**Heavy- and light-chain replacements in an antibody Fv against an EthD domain-containing protein**

The target is an EthD domain-containing protein from leotiomyceta; the sequence shown may be one domain of it.

Target sequence: MATLLTLLYPIPAAGAATFDVDYYLNKHIPLARDAWSKYGLTKWSVVKLSPDTGYALQTIMFWDSPQSLGKAMQEAGAEVMGDLKNFSTEKPVVIQGVIAAGNMD

Starting antibody Fv, each chain numbered sequentially from its first residue: VH: QVQLLESGGKLVKPGGSLRLSCAASGFTSSNSLMIWIRQAPGKGLEWISYIDSSSDIKIYADSLMGRFTISRDNAKNSLYLQMNSLRTEDTAVYYCARFDRDEDPPYGRYTIKRHWGQGTLVTVSS VL: DIVMTQSPLSLPVTPGEPASISCRSSQSLLYRDGNNYLEWYLQKPGQSPQLLIYLASNRASGVPDRFSGSGSGTDFTLKISRVEAEDAGVYYCMQAVQPTLTFGGGTKVEIK

The two are predicted to dock like this:
């Protein structure tokens, strides 16, 4: 069953810090793609969100199965998650689920 | 040395429009919030709006949403405030500010920096 | 929005004496990273505001050590151990814990 992983990065407190979008797109995303593509990551997108949502940025990742996602996290998750400190002062909200319907080829 | 210089403040009639500018120079960090703050004569400070470095996040004070628009031109190192439907209570000195954070050794430590311009006076009067 | 209440509104001080300014917030300024996002500013006559204290207790660069900040949650204090003539002006607290910013009403410090 195809699995969706969603990461939501909140708009930080005005005093806390900014999110380094350039590093995220040009360094972090390639790191994650390279680390996880052999574990069944099939598609991904990064979405800049409207500020009225309370979130700045959303990353959507498609996986062959929950087992593929689980193995990716177990085998290479520390490398990818360890890079968080280089672009964000806050952890994202992480949501996963099995795709019930869609037409994403 | 960081320098911020506001311009465009003048006398405007109620219902009018005005665009303020802020020229910024001397900073080394690309990640910053650029901010408009105002101070009515003899009154305290009131935050208006801020914009992040990529112009993806634009936040406005609730009472002013819809009348004012913040924008930024990174090629010119400039911040703008478009003010429409001006009211007499919008009379104030308008400050441009920059909120920065510098990483300091050792790793994981940082210094908060705040830079303010000199202000530009907007008067809304019949 | 979080309401920021300062006291006193006016504070006449004899040079060399201590001064204390209170700031109270309607909601906690403690953020999920463990920091209190409260800043103190001084606006000297005819000047723009300047940062004195960030994260409730950290002195900004170049700020004399006679300035100190303390407090947590909703109650914060700025202390000046020995007031000098150049300390005259209006002091503001500001919360930066939300995506929005809110200032206190100000405390005017006058040197007698």
């Amino acid at each position: 069953m195809a699995t969706l992983l969603t990461l939501l990065y909140p708009i930080p407190a005005a005093g806390a810090a900014t999110f380094d979008v350039d590093y995220y797109l040009n360094k972090h995303i390639p790191l994650a793609r390279d680390a996880w593509s052999k574990y069944g990551l099939t598609k991904w997108s990064v979405v800049k969100l409207s500020p009225d949502t309370g979130y700045a940025l959303q990353t959507i990742m498609f996986w062959d199965s929950p087992q593929s996602l689980g193995k990716a996290m177990q085998e290479a998750g520390a490398e990818v998650m360890g890079d968080l400190k280089n672009f964000s002062t806050e952890k994202p909200v992480v949501i996963q689920g099995v795709i019930a319907a869609g037409n994403m080829d | 040395q960081v320098q911020l210089l506001e311009s465009g403040g003048k006398l405007v009639k109620p219902g009018g429009s005005l665009r303020l500018s802020c020229a910024a120079s001397g900073f080394t960090s690309s990640n910053s919030l650029m901010i408009w703050i105002r101070q009515a004569p003899g009154k305290g400070l009131e935050w208006i709006s801020y914009i992040d470095s990529s112009s993806d996040i634009k936040i406005y004070a609730d009472s002013l949403m819809g009348r004012f628009t913040i924008s930024r031109d990174n090629a010119k190192n400039s911040l703008y405030l478009q003010m429409n439907s001006l009211r007499t209570e919008d009379t104030a000195v308008y400050y441009c500010a920059r909120f920065d954070r510098d990483e300091d050794p050792p790793y994981g430590r940082y210094t908060i920096k705040r830079h303010w311009g000199q202000g530009t006076l907007v008067t809304v009067s019949s | 929005d979080i309401v920021m209440t300062q006291s006193p509104l006016s504070l006449p001080v004899t040079p060399g004496e201590p001064a204390s300014i209170s700031c109270r917030s309607s909601q906690s300024l403690l953020y999920r990273d463990g920091n209190n996002y409260l800043e103190w500013y001084l606006q000297k006559p005819g000047q723009s505001p300047q940062l004195l204290i960030y994260l409730a207790s950290n002195r900004a660069s170049g700020v004399p050590d006679r300035f100190s900040g303390s407090g947590s949650g909703t109650d914060f204090t700025l202390k000046i151990s020995r007031v000098e003539a150049e300390d005259a002006g209006v002091y503001y607290c500001m919360q930066a814990v939300q995506p929005t910013l809110t200032f206190g009403g100000g405390t005017k410090v006058e040197i007698k």

All structures and effects below are computed expectations from a structure prediction model, not measurements, and real binding may differ.

1. The first mutant carries heavy-chain I57->V + heavy-chain R114->Y and is compared with the starting design, which serves as the current lead. I57, in CDR-H2, packs against target I11 and A56; R114, in CDR-H3, only comes near target G15. Owing to this pair of replacements, the complex is predicted to weaken greatly, and the current lead stays. The model finds no reliable placement for either new residue, so there are no new contacts to read. Valine is slightly smaller than isoleucine and may fill the space beside I11 and A56 less well, but the loss cannot be assigned to one replacement.

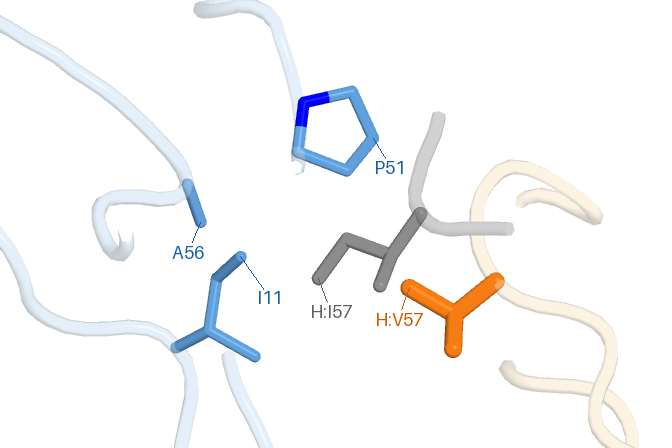
Close-up of heavy-chain I57->V with target residues I11, P51 and A56; the old side chain is gray, the new one orange and the target's residues blue. In every panel, a dashed line is a polar contact in that particular model; only those that persist from model to model count as bonds in the text.

2. The next mutant combines light-chain A96->I + light-chain V97->N, both in CDR-L3. A96 forms backbone-to-backbone hydrogen bonds with target A14 and G15, while its neighbor V97 lies close to target A13 without firm contact. As far as binding the target goes, this combination is predicted to be detrimental, and the current lead is retained. Neither new residue is placed reliably. Isoleucine is much bulkier than alanine and may disturb the close pairing with the target loop, although asparagine could also contribute.

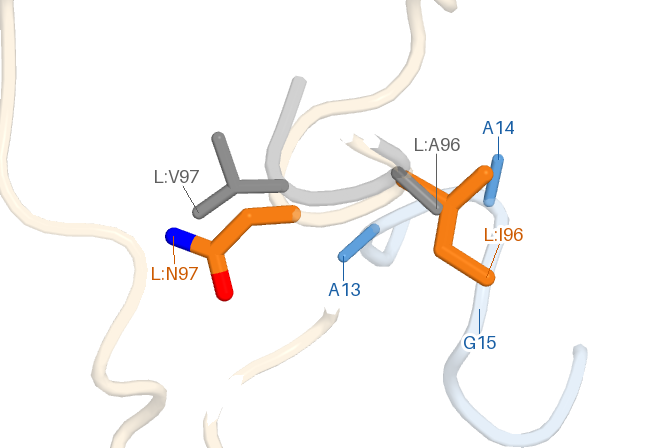
Close-up of light-chain A96->I and V97->N with target residues A13, A14 and G15.

3. This mutant joins heavy-chain D56->F + light-chain R32->S + light-chain Q98->K. D56, in CDR-H2, forms a salt bridge with target K48; R32, in CDR-L1, forms one with target E90; Q98, in CDR-L3, pairs backbone to backbone with target A14. If you make these three replacements in this binder, binding to the target is predicted to go up, and the mutant becomes the current lead. F56 now packs against target V21, K48 and L57, and its backbone hydrogen-bonds to K48. S32 stays near E90 without a firm contact, and K98 keeps the backbone pairing. The aromatic ring probably suits nonpolar V21 and L57 better than a charged aspartate does, though the three effects are not separated.

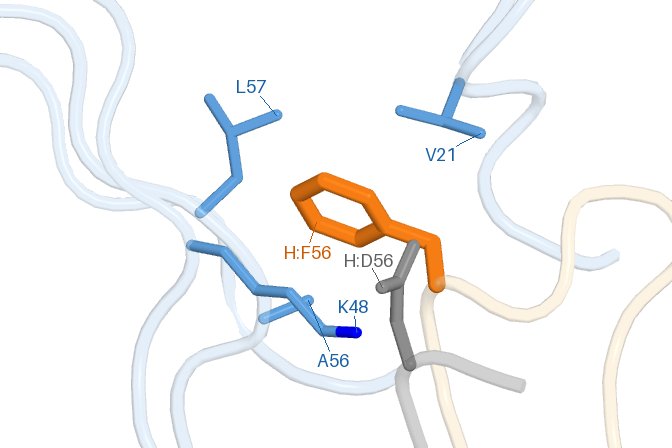
Close-up of heavy-chain D56->F with target residues V21, K48, A56 and L57.

4. Heavy-chain K58->I + heavy-chain R101->T are introduced together. K58, in CDR-H2, lies near target P51, and R101, in CDR-H3, packs against target A17. Put simply, the two replacements are predicted to make this binder stick to the target more tightly, and this mutant is now the current lead. The T101 side chain hydrogen-bonds to the backbone of target G15 and packs against A16 and A17, while I58 remains only near P51. Elsewhere, heavy-chain S54 gains a hydrogen bond to target D22, F56 reaches A56 and I57 reaches P12, whereas I59 loses P51. A small polar threonine plausibly fits the alanine-rich loop better than a long charged arginine, but I58 may share in the gain.

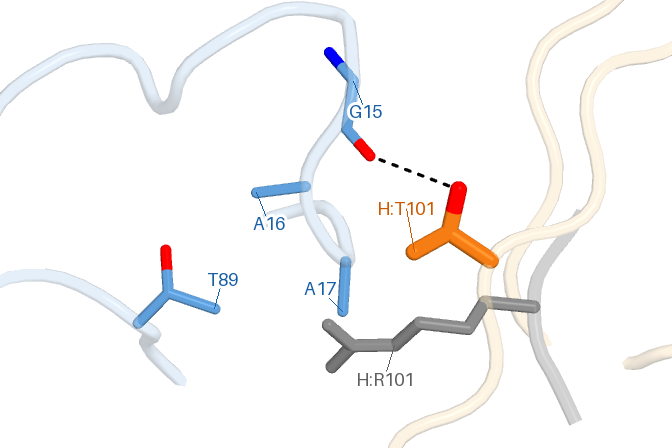
Close-up of heavy-chain R101->T with target residues G15, A16, A17 and T89.

5. Two CDR-L3 positions change here: light-chain A96->Y + light-chain P99->T. In the current lead, A96 pairs through its backbone with target A14 and G15, and P99 packs against target I11. Owing to these replacements, the complex is expected to weaken greatly, so the current lead is unchanged. T99 still packs against I11, but Y96 loses the backbone pairing and merely approaches A13 and A14. The heavy chain also loses the S54 bond to D22 and T101's contacts with G15 and A16. The large tyrosine ring is a likely source of the disrupted pairing, though the mutant does not isolate it.

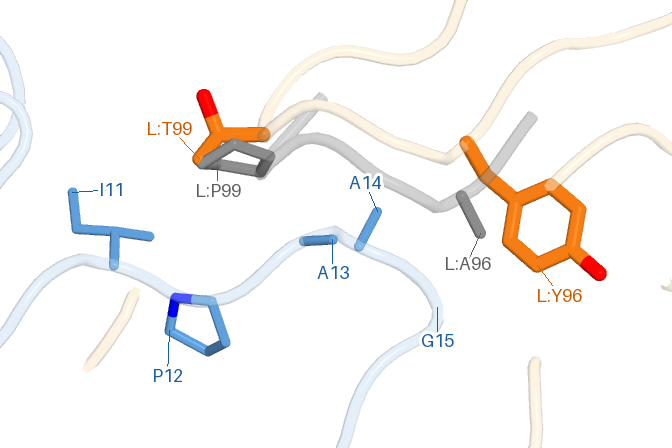
Close-up of light-chain A96->Y and P99->T with target residues I11, P12, A13, A14 and G15.

6. Heavy-chain I57->G + heavy-chain R114->H come next. I57 packs against target P12 and A56, and R114 lies near target G15. As far as binding the target goes, this pair is predicted to be strongly detrimental; the current lead stands. Neither G57 nor H114 holds a lasting contact, and the whole binding pose shifts. Light-chain Y37 gains A13, but the heavy chain loses S54 to D22, F56 to A56 and the T101 bond to G15. Glycine has no side chain with which to cover the nonpolar surface, which may explain part of the loss.

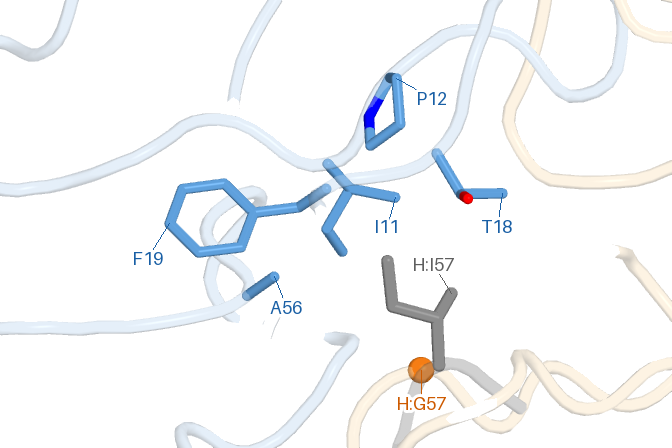
Close-up of heavy-chain I57->G with target residues I11, P12, T18, F19 and A56.

7. This mutant pairs heavy-chain F56->D + light-chain A96->L. F56 packs against target V21, K48, A56 and L57 and hydrogen-bonds to K48 through its backbone; A96 pairs with the backbone of target A14 and G15. If you make this pair of replacements, binding to the target is predicted to go down sharply, and the current lead is kept. D56 regains a salt bridge with K48 and touches V21, but no longer packs against A56 or L57. L96 keeps the backbone pairing and adds side-chain packing against A14 and G15. The pose shifts, and three other heavy-chain contacts disappear: S54 with D22, I57 with P12, and T101 with G15. One likely factor is that a charged aspartate cannot replace the nonpolar cover of phenylalanine.

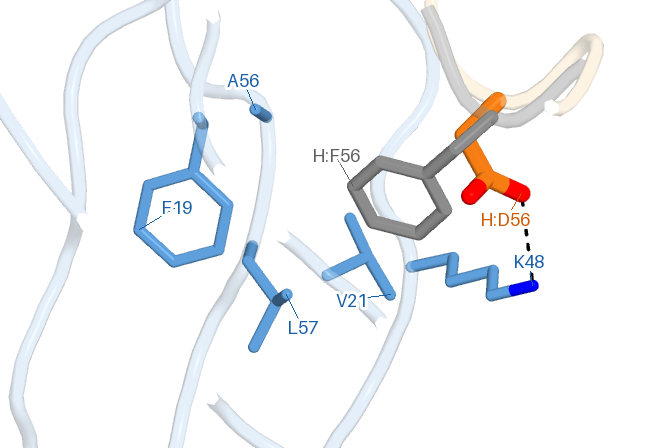
Close-up of heavy-chain F56->D with target residues F19, V21, K48, A56 and L57.

8. Heavy-chain N31->L + heavy-chain T101->H are tried together. N31, in CDR-H1, sits near target T18 and D20, while T101 hydrogen-bonds to the G15 backbone and packs against A16 and A17. Put simply, the replacements are predicted to make this binder stick to the target less tightly, leaving the current lead in place. L31 now packs against T18 and D20. H101 keeps A16 and A17 but loses the bond to G15. Heavy-chain I59 gains P51, and light-chain Y31 gains A16. Nonpolar leucine is a poor match for charged D20, which may offset its added contact; the share of each replacement is unknown.

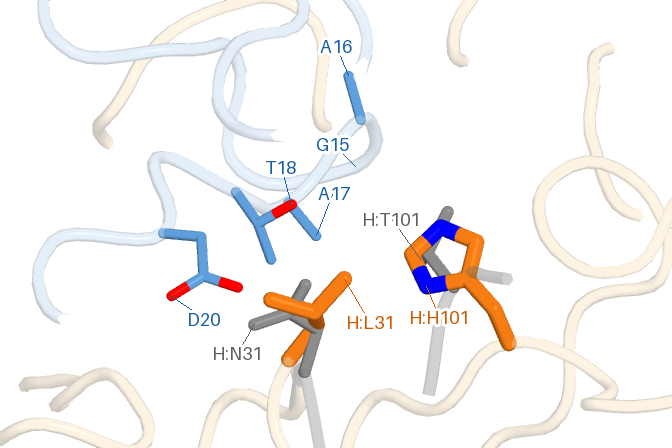
Close-up of heavy-chain T101->H and N31->L with target residues G15, A16, A17, T18 and D20.

9. The next mutant has heavy-chain F56->Y + light-chain S32->N. F56 packs against target V21, K48, A56 and L57 and bonds to K48 through its backbone, and S32 hydrogen-bonds to target E90. Owing to this pair, the complex is predicted to weaken, and the current lead does not change. Y56 keeps all four packing partners, but its side chain bonds to the A56 backbone in place of the backbone bond to K48. N32 only nears E90, and the heavy chain loses S54 to D22 and T101 to G15 and A16. Tyrosine's added hydroxyl may be less welcome in this largely nonpolar patch, but the asparagine confounds that reading.

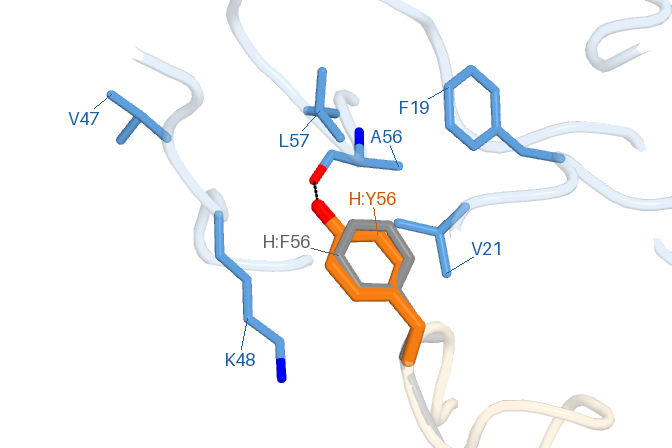
Close-up of heavy-chain F56->Y with target residues F19, V21, V47, K48, A56 and L57.

10. Light-chain A96->L + light-chain V97->N alter adjacent CDR-L3 residues. A96 pairs backbone to backbone with target A14 and G15, and V97 lies near target A13. As far as binding the target goes, this combination is predicted to be beneficial, and it becomes the current lead. L96 preserves the pairing and also packs its side chain against A14 and G15; N97 remains near A13. Heavy-chain I57 gains I11, although S54 loses D22 and T101 loses G15 and A16. The added nonpolar surface of leucine probably helps, with any contribution from N97 unresolved.

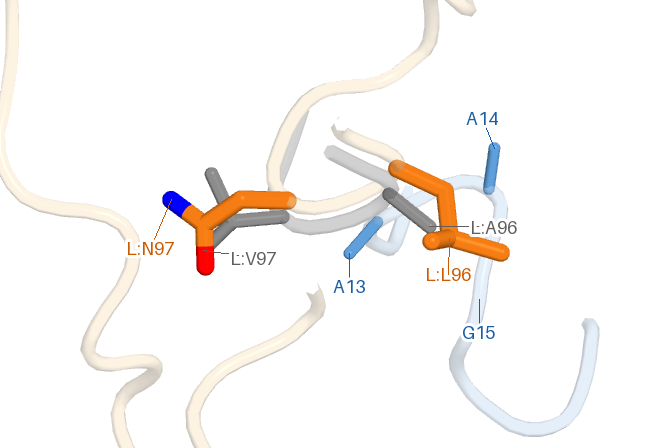
Close-up of light-chain A96->L and V97->N with target residues A13, A14 and G15.

11. Here heavy-chain I59->K + light-chain S32->Y are combined. I59, in CDR-H2, packs against target I11 and P51, and S32 lies near target E90. If you make both replacements, binding to the target is expected to go down sharply; the current lead remains. The model places neither new residue dependably. Lysine brings a charge to a nonpolar spot beside I11 and P51, a plausible cost, while the effect of Y32 cannot be judged separately.

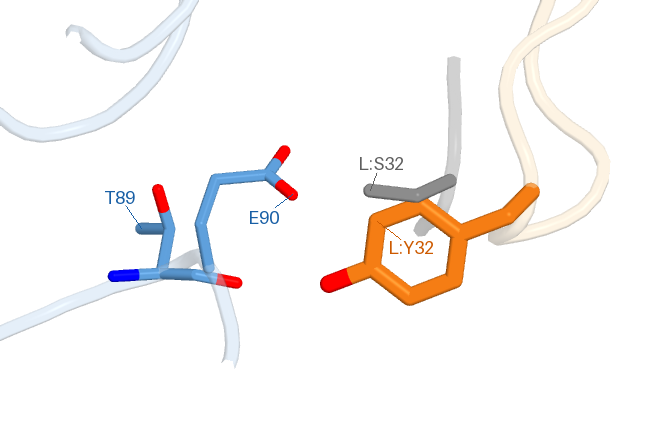
Close-up of light-chain S32->Y, laid onto the earlier design's pose, with target residues T89 and E90.

12. Three replacements appear in this mutant: heavy-chain S55->N + light-chain L96->I + light-chain N97->Q. S55, in CDR-H2, lies near target K48; L96 pairs with and packs against target A14 and G15; N97 is close to target A13. Put simply, they are predicted to make this binder stick to the target less tightly, and the current lead is retained. Yet N55, I96 and Q97 keep the contacts of the residues they replace, and light-chain L101 even gains A14. The contacts therefore do not explain the loss.

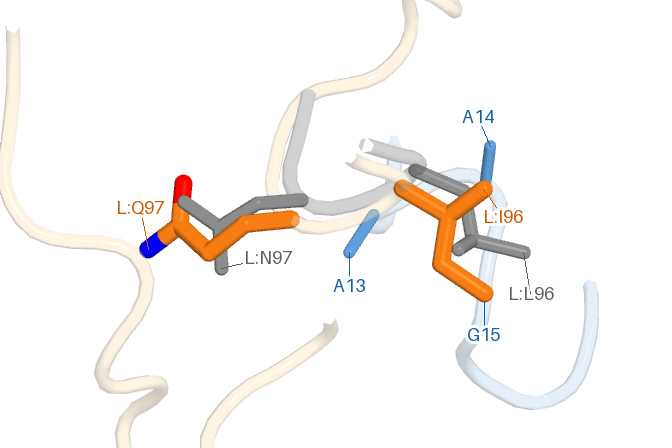
Close-up of light-chain L96->I and N97->Q with target residues A13, A14 and G15.

13. This mutant contains heavy-chain Y50->M + heavy-chain I58->N + light-chain P99->E. Y50, in CDR-H2, packs against target A14; I58 lies near target P51; P99 packs against target I11. Owing to the three replacements, the complex is predicted to weaken greatly, so the current lead holds. M50 still packs against A14 and E99 against I11, while N58 approaches K48 as well as P51. The only listed loss is heavy-chain I57 with P12. Placing charged glutamate against nonpolar I11 may be unfavorable, but the contacts alone account poorly for so large a drop.

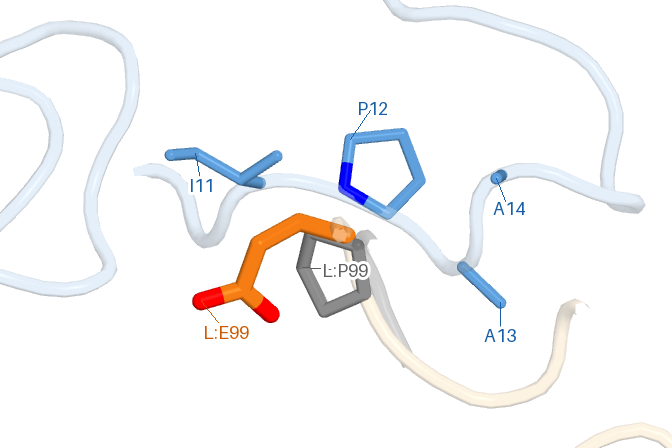
Close-up of light-chain P99->E with target residues I11, P12, A13 and A14.

14. Heavy-chain D52->N + light-chain L96->F + light-chain P99->F are made together. D52, in CDR-H2, packs against target T18; L96 pairs with and packs against target A14 and G15; P99 packs against target I11. As far as binding the target goes, this set is predicted to be strongly detrimental, and the current lead is unchanged. None of the three new residues has a dependable placement. Two large aromatic rings may crowd the small-residue loop, though D52->N is not ruled out as a contributor.

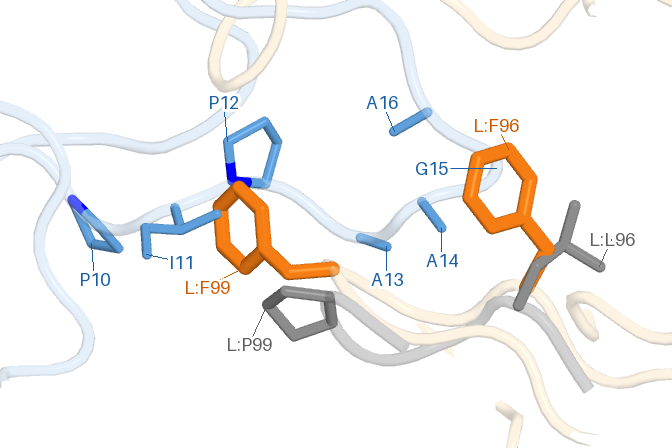
Close-up of light-chain P99->F and L96->F, laid onto the earlier design's pose, with target residues P10, I11, P12, A13, A14, G15 and A16.

15. This mutant carries heavy-chain S53->K + heavy-chain F56->D + light-chain N97->V. S53, in CDR-H2, has no lasting target contact; F56 packs against target V21, K48, A56 and L57, with a backbone bond to K48; N97 lies near target A13. If you make these replacements, binding to the target is predicted to go down sharply, and the current lead stays. D56 forms a salt bridge with K48 but gives up V21, A56 and L57. K53 nears T18, and V97 stays near A13. Heavy-chain T101 regains its bond to G15 and light-chain L101 gains A14, while heavy-chain L33 loses A14 and I57 loses P12. The lost nonpolar cover at position 56 probably outweighs the new charge pairing.

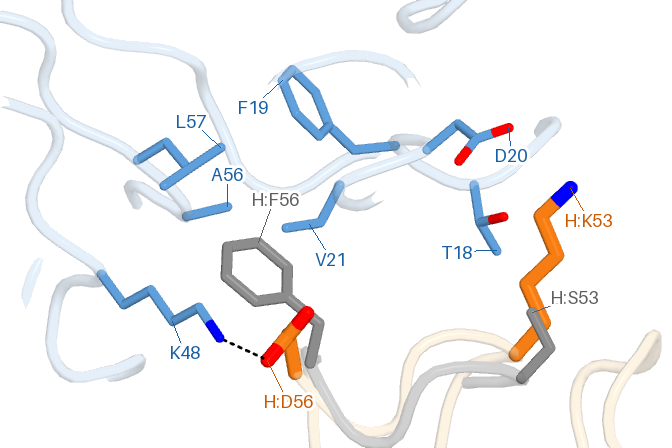
Close-up of heavy-chain F56->D and S53->K with target residues T18, F19, D20, V21, K48, A56 and L57.

The overall best design is the mutant from trial 10, predicted to bind far better than the starting design. It carries heavy-chain D56->F, K58->I and R101->T, and light-chain R32->S, A96->L, V97->N and Q98->K.

Final heavy and light chains: VH: QVQLLESGGKLVKPGGSLRLSCAASGFTSSNSLMIWIRQAPGKGLEWISYIDSSSFIIIYADSLMGRFTISRDNAKNSLYLQMNSLRTEDTAVYYCARFDTDEDPPYGRYTIKRHWGQGTLVTVSS VL: DIVMTQSPLSLPVTPGEPASISCRSSQSLLYSDGNNYLEWYLQKPGQSPQLLIYLASNRASGVPDRFSGSGSGTDFTLKISRVEAEDAGVYYCMQLNKPTLTFGGGTKVEIK

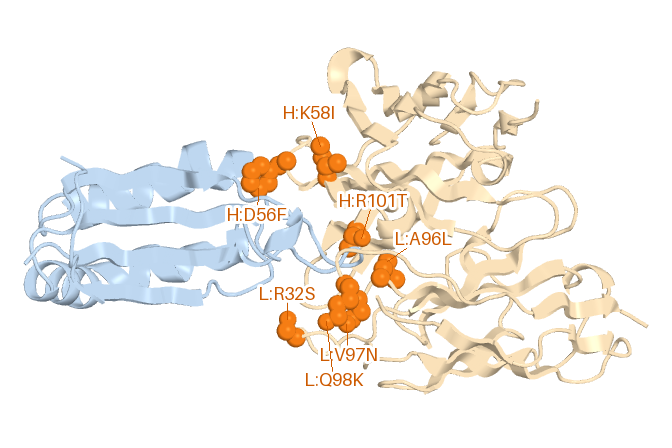
The whole final complex, with the target pale blue, the binder pale orange and the side chains that differ from the start shown as orange spheres.

**What this target wants from a binder**

The predictions favor nonpolar CDR-H2 side chains against the target's I11, P12, P51, A56 and L57. Heavy-chain position 56 suits phenylalanine: tyrosine appears in a weaker mutant, and both returns to aspartate accompany large losses despite a salt bridge with K48. Isoleucine is favored at heavy-chain 57 and 59; valine or glycine at 57, and lysine at 59, occur only in much weaker mutants.

On the light chain, position 96 needs backbone pairing with target A14 and G15 plus a side chain of moderate size. Leucine looks best, while isoleucine, tyrosine and phenylalanine all appear in losing combinations. Proline is favored at 99, since threonine, glutamate and phenylalanine each coincide with a large loss. Light-chain Y31 and Y37 line the A13 to A16 loop, and Y31 also bonds to E90. Serine at light-chain 32 is enough beside E90; the original arginine's salt bridge appears dispensable.

At heavy-chain 101, small threonine is favored over arginine or histidine. The advice is to avoid charge against the nonpolar patch and large rings at light-chain 96. Because every mutant combines replacements, these are leanings rather than isolated effects.